The starting design was a 63-residue helical minibinder, modelled against an ERAP1-like C-terminal domain-containing protein from a Gemmatimonadota bacterium.

Target: MGARWGVAGLRTIVADTQAPLARRYFAFLGLAERHPPGAWPLFERYLTTPGAHHAFVAAAVEAARYYPGQAGLLVELFERIRGDEMLRRFLGPKILESLYVLCDPRSLPLFEQLLVTGHTDPDLERCEVTRALVAVRKLTGRLAPSSKFADAAEEVVQRTLDDAERRFEEGRDRIVPVNVI

Starting binder: MTFEERFDELLDLLRSVRKEFPDDDSEEVRRVIRRLQDELIFFLEINGNEEYWERVERVFGDV

Predicted complex (target, then binder):
């Protein structure tokens, strides 16, 4: 995206609040695709600004996977939007994909939580539960994520989902309401 | 922001892309249009009704 301009040109267009929104968006996608050093503040702005344009937020979420150390902002964004059904379904999968690529320990609690609750939202959550399992394995060192083990990883993923579901069903039946307040 | 405001935000952006790059047949512009169309369709699947689908179809037809 944005092959018409060099990186410096793309940054200038994105920063120009007087430029047409479409031109800024086109340039923003070009920056996201190239993910040059030093562009992070432009993406961060959209991830941290309430009411930011969702097309730009989505592109910034995707770009974030190329900037190590930024998983914390993505986790925070996910938590802010998870109560909004539309944003959760629109941005949630994109956020989780970028967190999966980053493979940062800060995302581990979120992926673990999704493993416990992901079975309650059948179509979108199944994909997210599968990715959460692989992410947990990568972060804890329990799964070899290389392409060489892709088939074995898929089988392990299925067994682990089956086991997690069984443990969840058993735990739900045994949950004593000591913290029901 | 409401669903309507979010949907309109994306639809207006798609219209703006057609205005900014008129008669532009490049792969770059087609990819941007396709991306916005896919995002609009996703919003309709969440909370679409006949009115919103008709609006999207009119904009897609103006490609």
């Amino acid at each position: 995206m944005g092959a018409r301009w060099g990186v410096a040109g793309l940054r200038t267009i994105v920063a120009d609040t007087q430029a047409p929104l479409a031109r800024r968006y086109f340039a923003f996608l070009g920056l996201a695709e190239r993910h040059p050093p030093g562009a992070w503040p432009l993406f961060e702005r959209y991830l941290t600004t309430p009411g930011a344009h969702h097309a730009f937020v989505a592109a910034a979420v995707e770009a974030a996977r190329y900037y190590p150390g930024q998983a914390g902002l993505l986790v925070e964004l996910f938590e802010r939007i998870r109560g909004d059904e539309m944003l959760r379904r629109f941005l949630g999968p994109k956020i989780l994909e970028s967190l999966y690529v980053l493979c940062d320990p800060r995302s581990l609690p979120l992926f673990e939580q999704l493993l416990v609750t992901g079975h309650t939202d059948p179509d979108l959550e199944r994909c997210e539960v599968t990715r959460a399992l692989v992410a947990v394995r990568k972060l804890t060192g329990r799964l070899a994520p290389s392409s060489k083990f892709a088939d074995a990883a898929e089988e392990v993923v299925q067994r682990t989902l089956d086991d997690a579901e069984r443990r969840f069903e058993e735990g739900r039946d045994r949950i004593v309401p000591v913290n029901v307040i | 922001m409401t669903f309507e405001e979010r949907f309109d935000e994306l639809l207006d952006l798609l219209r703006s892309v057609r205005k900014e790059f008129p008669d532009d047949d490049s792969e770059e512009v087609r990819r941007v249009i396709r991306r916005l169309q896919d995002e609009l369709i996703f919003f309709l699947e969440i909370n679409g009704n006949e009115e919103y689908w008709e609006r999207v179809e009119r904009v897609f037809g103006d490609v």

The binder's first two helices lay across target residues Y25, F26, H54 and F90, while acidic side chains reached the target's R4 and R23. All structures and binding changes here are computed predictions, not laboratory observations. Each step mutated the best design so far, called the reference, and was compared with it.

Step 1 was V32T, in helix 2, where valine touched target M1, Y25, F26 and L29. The variant was predicted to bind better and became the reference. Threonine kept all but M1. It preserves valine's branched shape while adding a hydroxyl, but the contacts did not explain the gain.

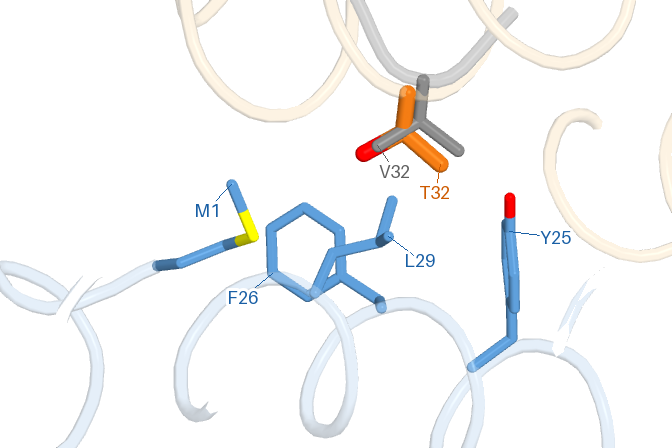
V32T beside target M1, Y25, F26 and L29, with the old side chain gray, the new one orange and target residues blue. In every panel, a dashed line is a polar contact in that particular model; the text goes by what most predictions agree on, which may be fewer bonds.

Step 2, E20D, shortened a helix 1 glutamate that lay against target A22 and R23 and formed a salt bridge with the arginine. The modelled interface deteriorated sharply. Aspartate touched only A22: it has the same charge but, one carbon shorter, apparently could not reach R23.

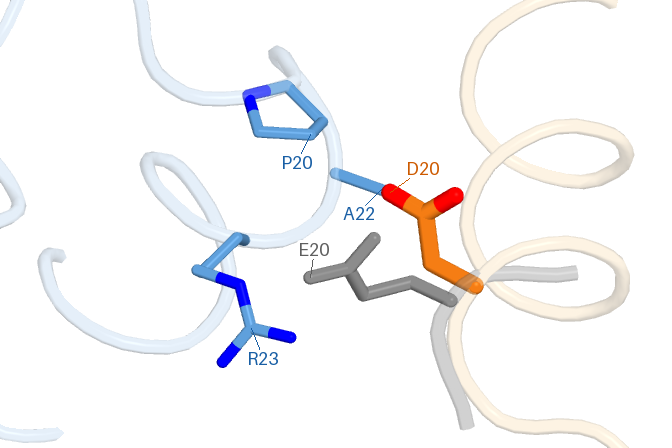
E20D with target P20, A22 and R23.

Step 3 combined L13V/R31H/I46V. The leucine had rested on target L21, Y25 and H53, the arginine had paired with target E33, and the isoleucine had touched target R89. Predicted binding was worse. V13 lost H53, H31 replaced the salt bridge with a hydrogen bond, and V46 still met R89. Either reduced packing or the lost charge pair could have been responsible.

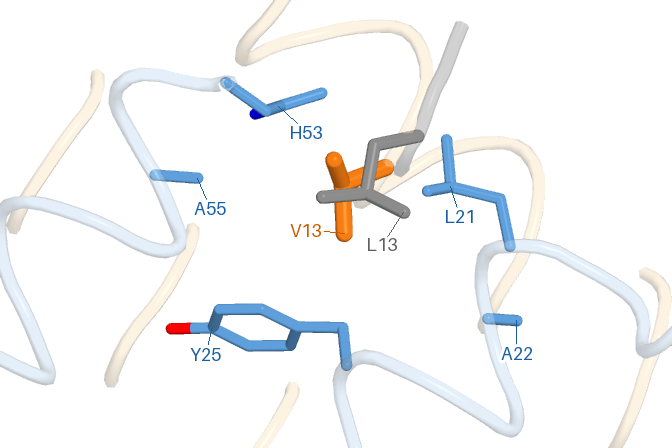
L13V among target L21, A22, Y25, H53 and A55.

In step 4, E9L/E20P/R31Q replaced the binder's hydrogen-bonding link to target H53 and H54, along with its partners for target R23 and E33. By the model, this variant was far less likely to bind. L9 and P20 still touched their neighbours, but without those polar bonds, and Q31 only grazed E33. Proline may also have strained helix 1.

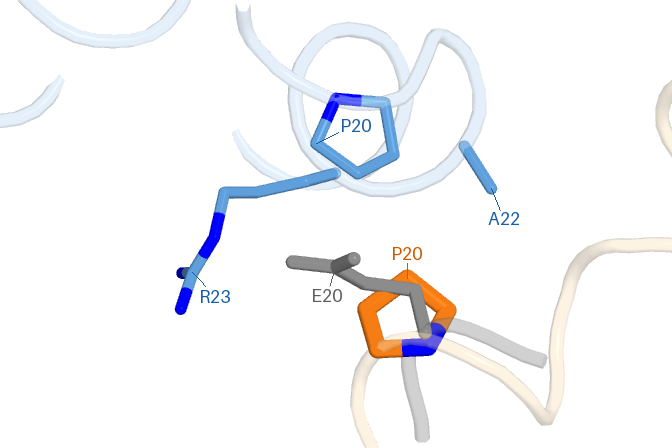
E20P next to target P20, A22 and R23.

Step 5 tried V17I/E20D/F21W. The valine had contacted target A22, the glutamate A22 and R23, and the loop phenylalanine target W5 and F26. The variant was predicted to bind much worse, and no reliable binding position emerged. E20D had been costly alone, so the two bulkier residues were not necessarily at fault.

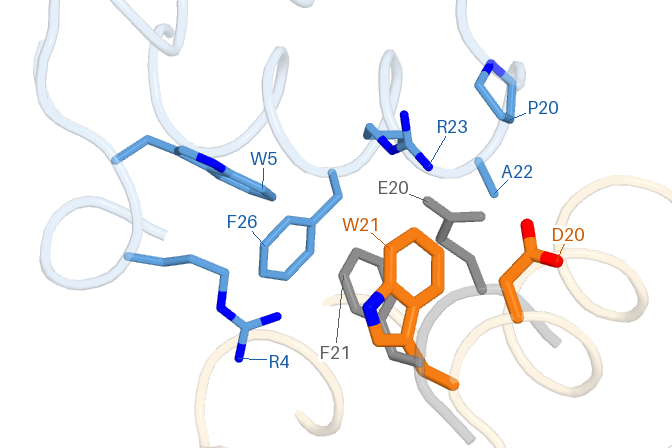
F21W and E20D laid onto the earlier pose, with target R4, W5, P20, A22, R23 and F26.

Step 6 was L13Y/S26Q/R35I. Besides the leucine on target L21, Y25 and H53, it changed a serine hydrogen-bonded to target R4 and an arginine that engaged target Y25, L29 and E62. Predicted binding fell steeply, and the model could not place the binder with confidence. Tyrosine may have crowded the leucine's site, though polar partners were removed too.

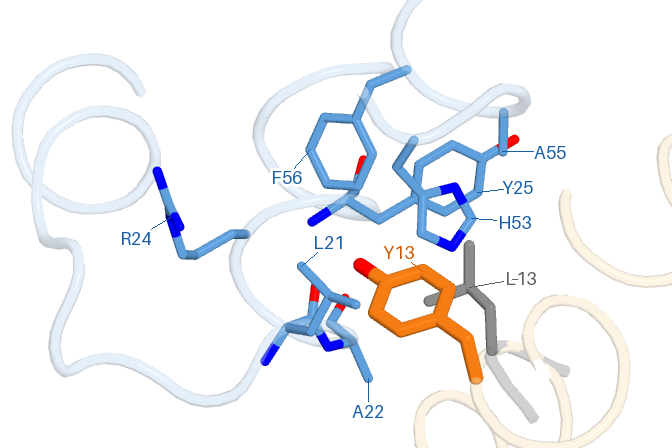
L13Y overlaid on the earlier pose, amid target L21, A22, R24, Y25, H53, A55 and F56.

Step 7 introduced R6L/E57R. R6, in helix 1, had lain along target H54, M86 and L87 and paired with D84, while E57, in helix 3, had no lasting target contact. The modelled interface improved, and both mutations were carried forward. L6 settled against target H54 and F90, and the binder's M1 picked up target D84 and L87. Leucine plausibly suited this largely nonpolar patch, but R57, though still without a steady partner, may have contributed.

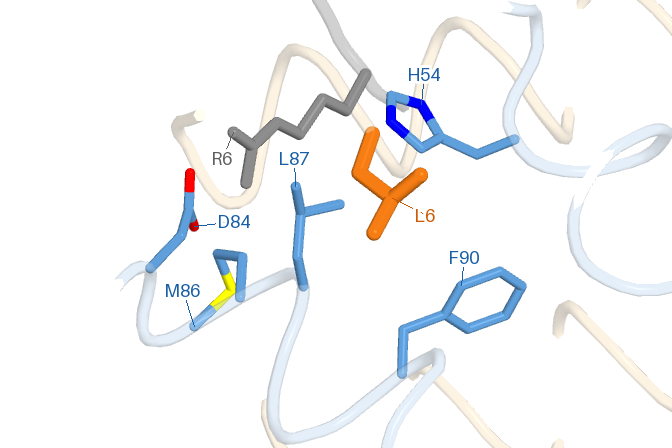
R6L with target H54, D84, M86, L87 and F90.

Step 8, L13Y/D24Y, put tyrosines in place of the leucine on target L21, Y25 and H53 and the loop aspartate paired with target R4. Binding became far less likely, by the model, which found no dependable pose. Both L13Y variants had now fared this way, hinting at limited room, although neither isolated that mutation.

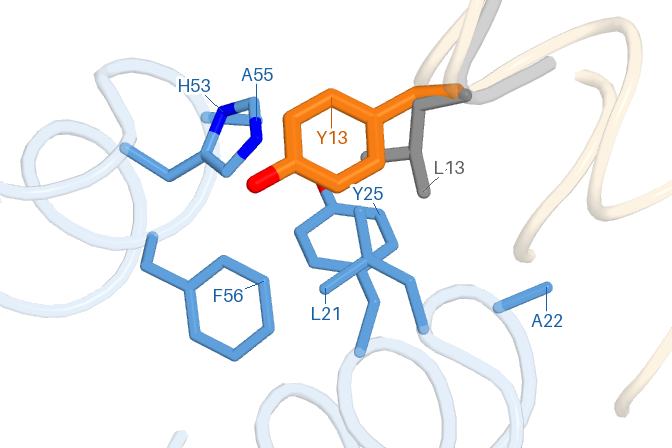
L13Y surrounded by target L21, A22, Y25, H53, A55 and F56.

In step 9, F21L replaced the loop's aromatic ring, which leaned on target F26. The design was predicted to bind worse. Leucine still touched F26, but the salt bridges from binder E20 and D24 to target R23 and R4 disappeared. The ring may have helped hold both acids in position.

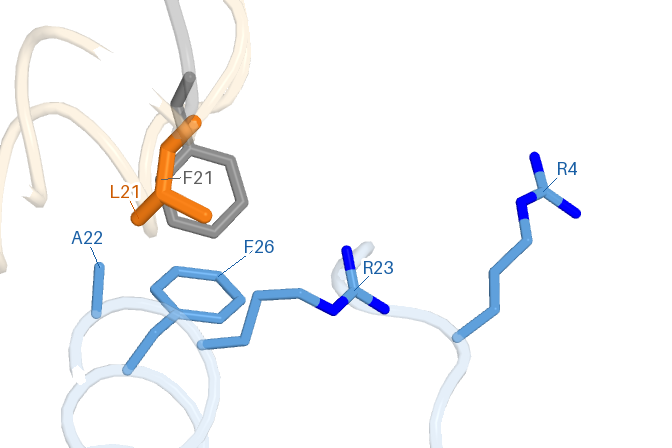
F21L near target R4, A22, R23 and F26.

Step 10 made L10Y/R35L. The leucine had sat on target A55 and F90, and the arginine had touched target L29 and paired with E62. Predicted binding was essentially unchanged, so the reference stayed. The binder shifted, Y10 kept the leucine's partners, and L35 retained only L29. Either both mutations were tolerated or their effects cancelled.

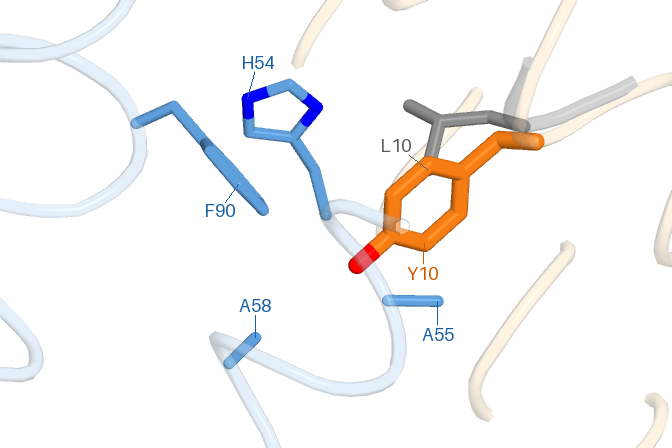
L10Y with target H54, A55, A58 and F90, the old binder laid onto the new pose.

Step 11, L36Y, enlarged a helix 2 residue resting on target Y25. The modelled interface deteriorated. Tyrosine hydrogen-bonded to Y25 and reached target A55 and F90, yet binder L10 lost A55 and binder D24 lost its salt bridge to R4. The larger ring probably won its contacts at the expense of others.

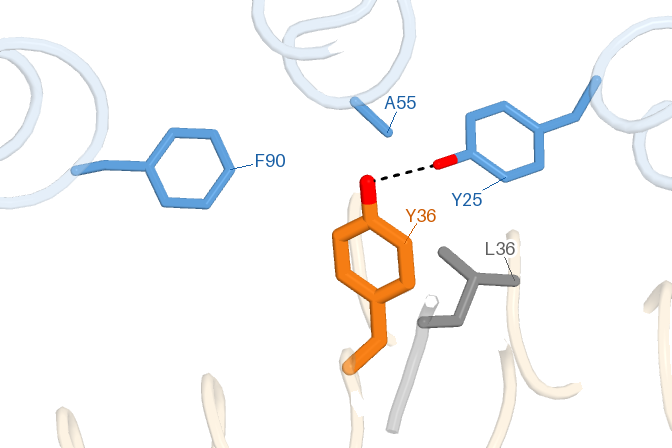
L36Y beside target Y25, A55 and F90.

Step 12 was S26Y, at the loop serine hydrogen-bonded to target R4. The variant was about as likely to bind, by the model, and was not kept. Tyrosine spread over target M1, R4 and W5, but both that hydrogen bond and binder D24's salt bridge were lost, perhaps an even trade.

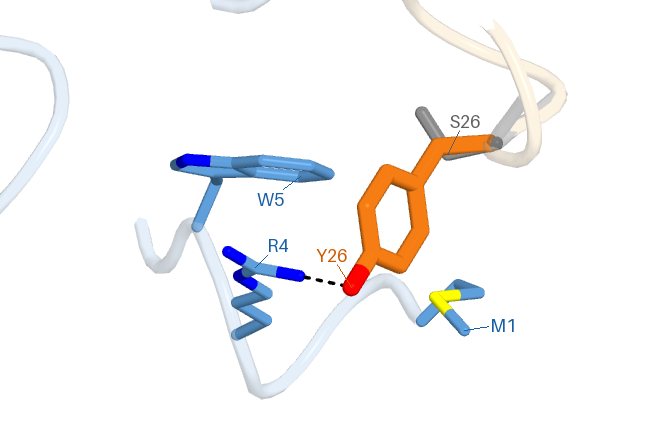
S26Y with target M1, R4 and W5, the old binder placed on the new pose.

Step 13 paired L6I/E20D, changing the leucine on target H54 and F90 and the glutamate on target P20, A22 and R23. Predicted binding worsened. I6 swapped H54 for M86, while D20 again touched only A22. The missing R23 salt bridge was a likely cause, leaving isoleucine's own effect uncertain.

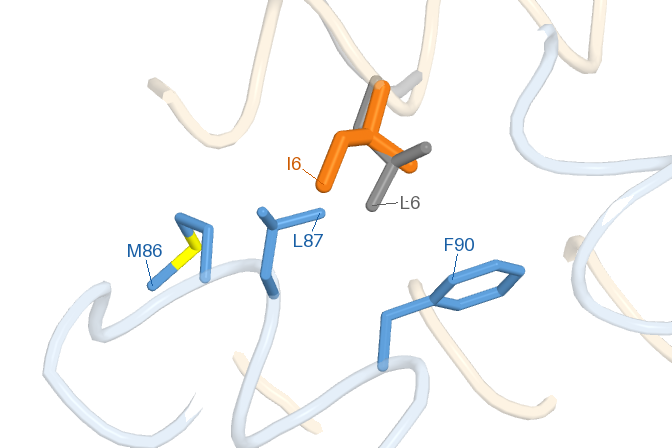
L6I with target M86, L87 and F90, the old binder overlaid on the new pose.

Step 14, L6E/E9Q, altered the same leucine and the glutamate that touched target H53 and hydrogen-bonded to H54. This design was less likely to bind, by the model. E6 gained a hydrogen bond to H54 but left F90, and Q9 retained only H53. Binder L10 also lost target A55 and F90, suggesting that the new bond could not repay the lost bonds and packing.

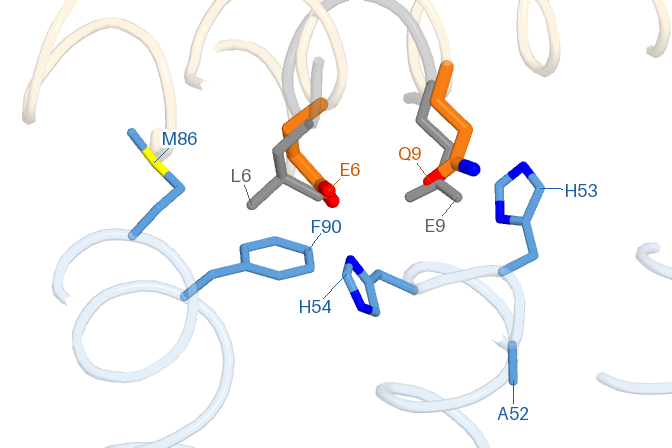
L6E/E9Q with target A52, H53, H54, M86 and F90.

Step 15 brought S16A/E39D/I46L. The serine had just brushed target A22, the glutamate had touched target F90 and paired with K94, and the isoleucine had met target R89. The variant was predicted to bind better and became the reference. All the replacements kept their partners, and binder R35 gained a hydrogen bond to the backbone of target A58. Alanine and leucine favor helices, which may have helped, but no mutation could be credited individually.

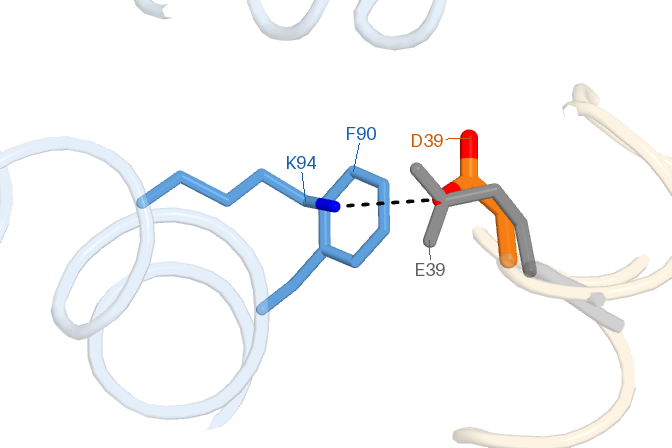
E39D with target F90 and K94, the old binder laid onto the new pose.

The best design overall carried R6L/S16A/V32T/E39D/I46L/E57R. It was predicted to bind far better than the start, with a confidently modelled interface.

Final binder: MTFEELFDELLDLLRAVRKEFPDDDSEEVRRTIRRLQDDLIFFLELNGNEEYWERVRRVFGDV

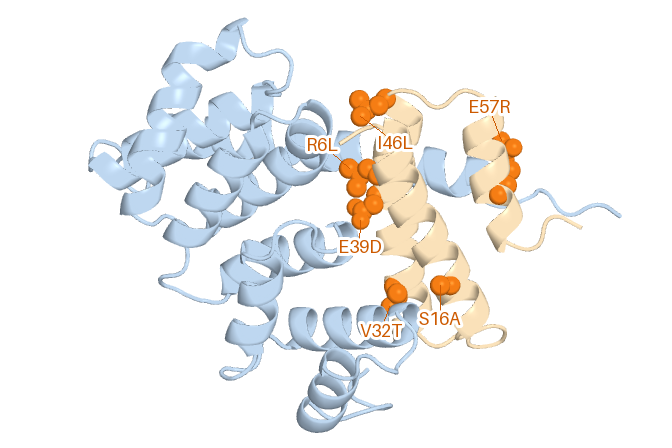
The final complex, with the target pale blue, the binder pale orange and side chains differing from the start as orange spheres.

For this target, the predictions favored a largely nonpolar center: binder L6, L10, F42 and F43 around target F90, binder L13, T32 and L36 on target Y25, and an aromatic F21 on target F26. In the final model, binder I41, W53, V56, R57 and F60 also covered target I175, although that patch was not tested in isolation.

Around the center, they favored acids with enough reach. The clearest case was binder E20, whose salt bridge to target R23 needed glutamate's length, whereas aspartate sufficed at position 39 to meet target K94. The best design also kept binder E9 on target H54 and binder D24 on target R4. The predictions argued against shortening E20, replacing F21 with leucine or putting tyrosine at position 36 and, less certainly, against resizing L13 or replacing E9.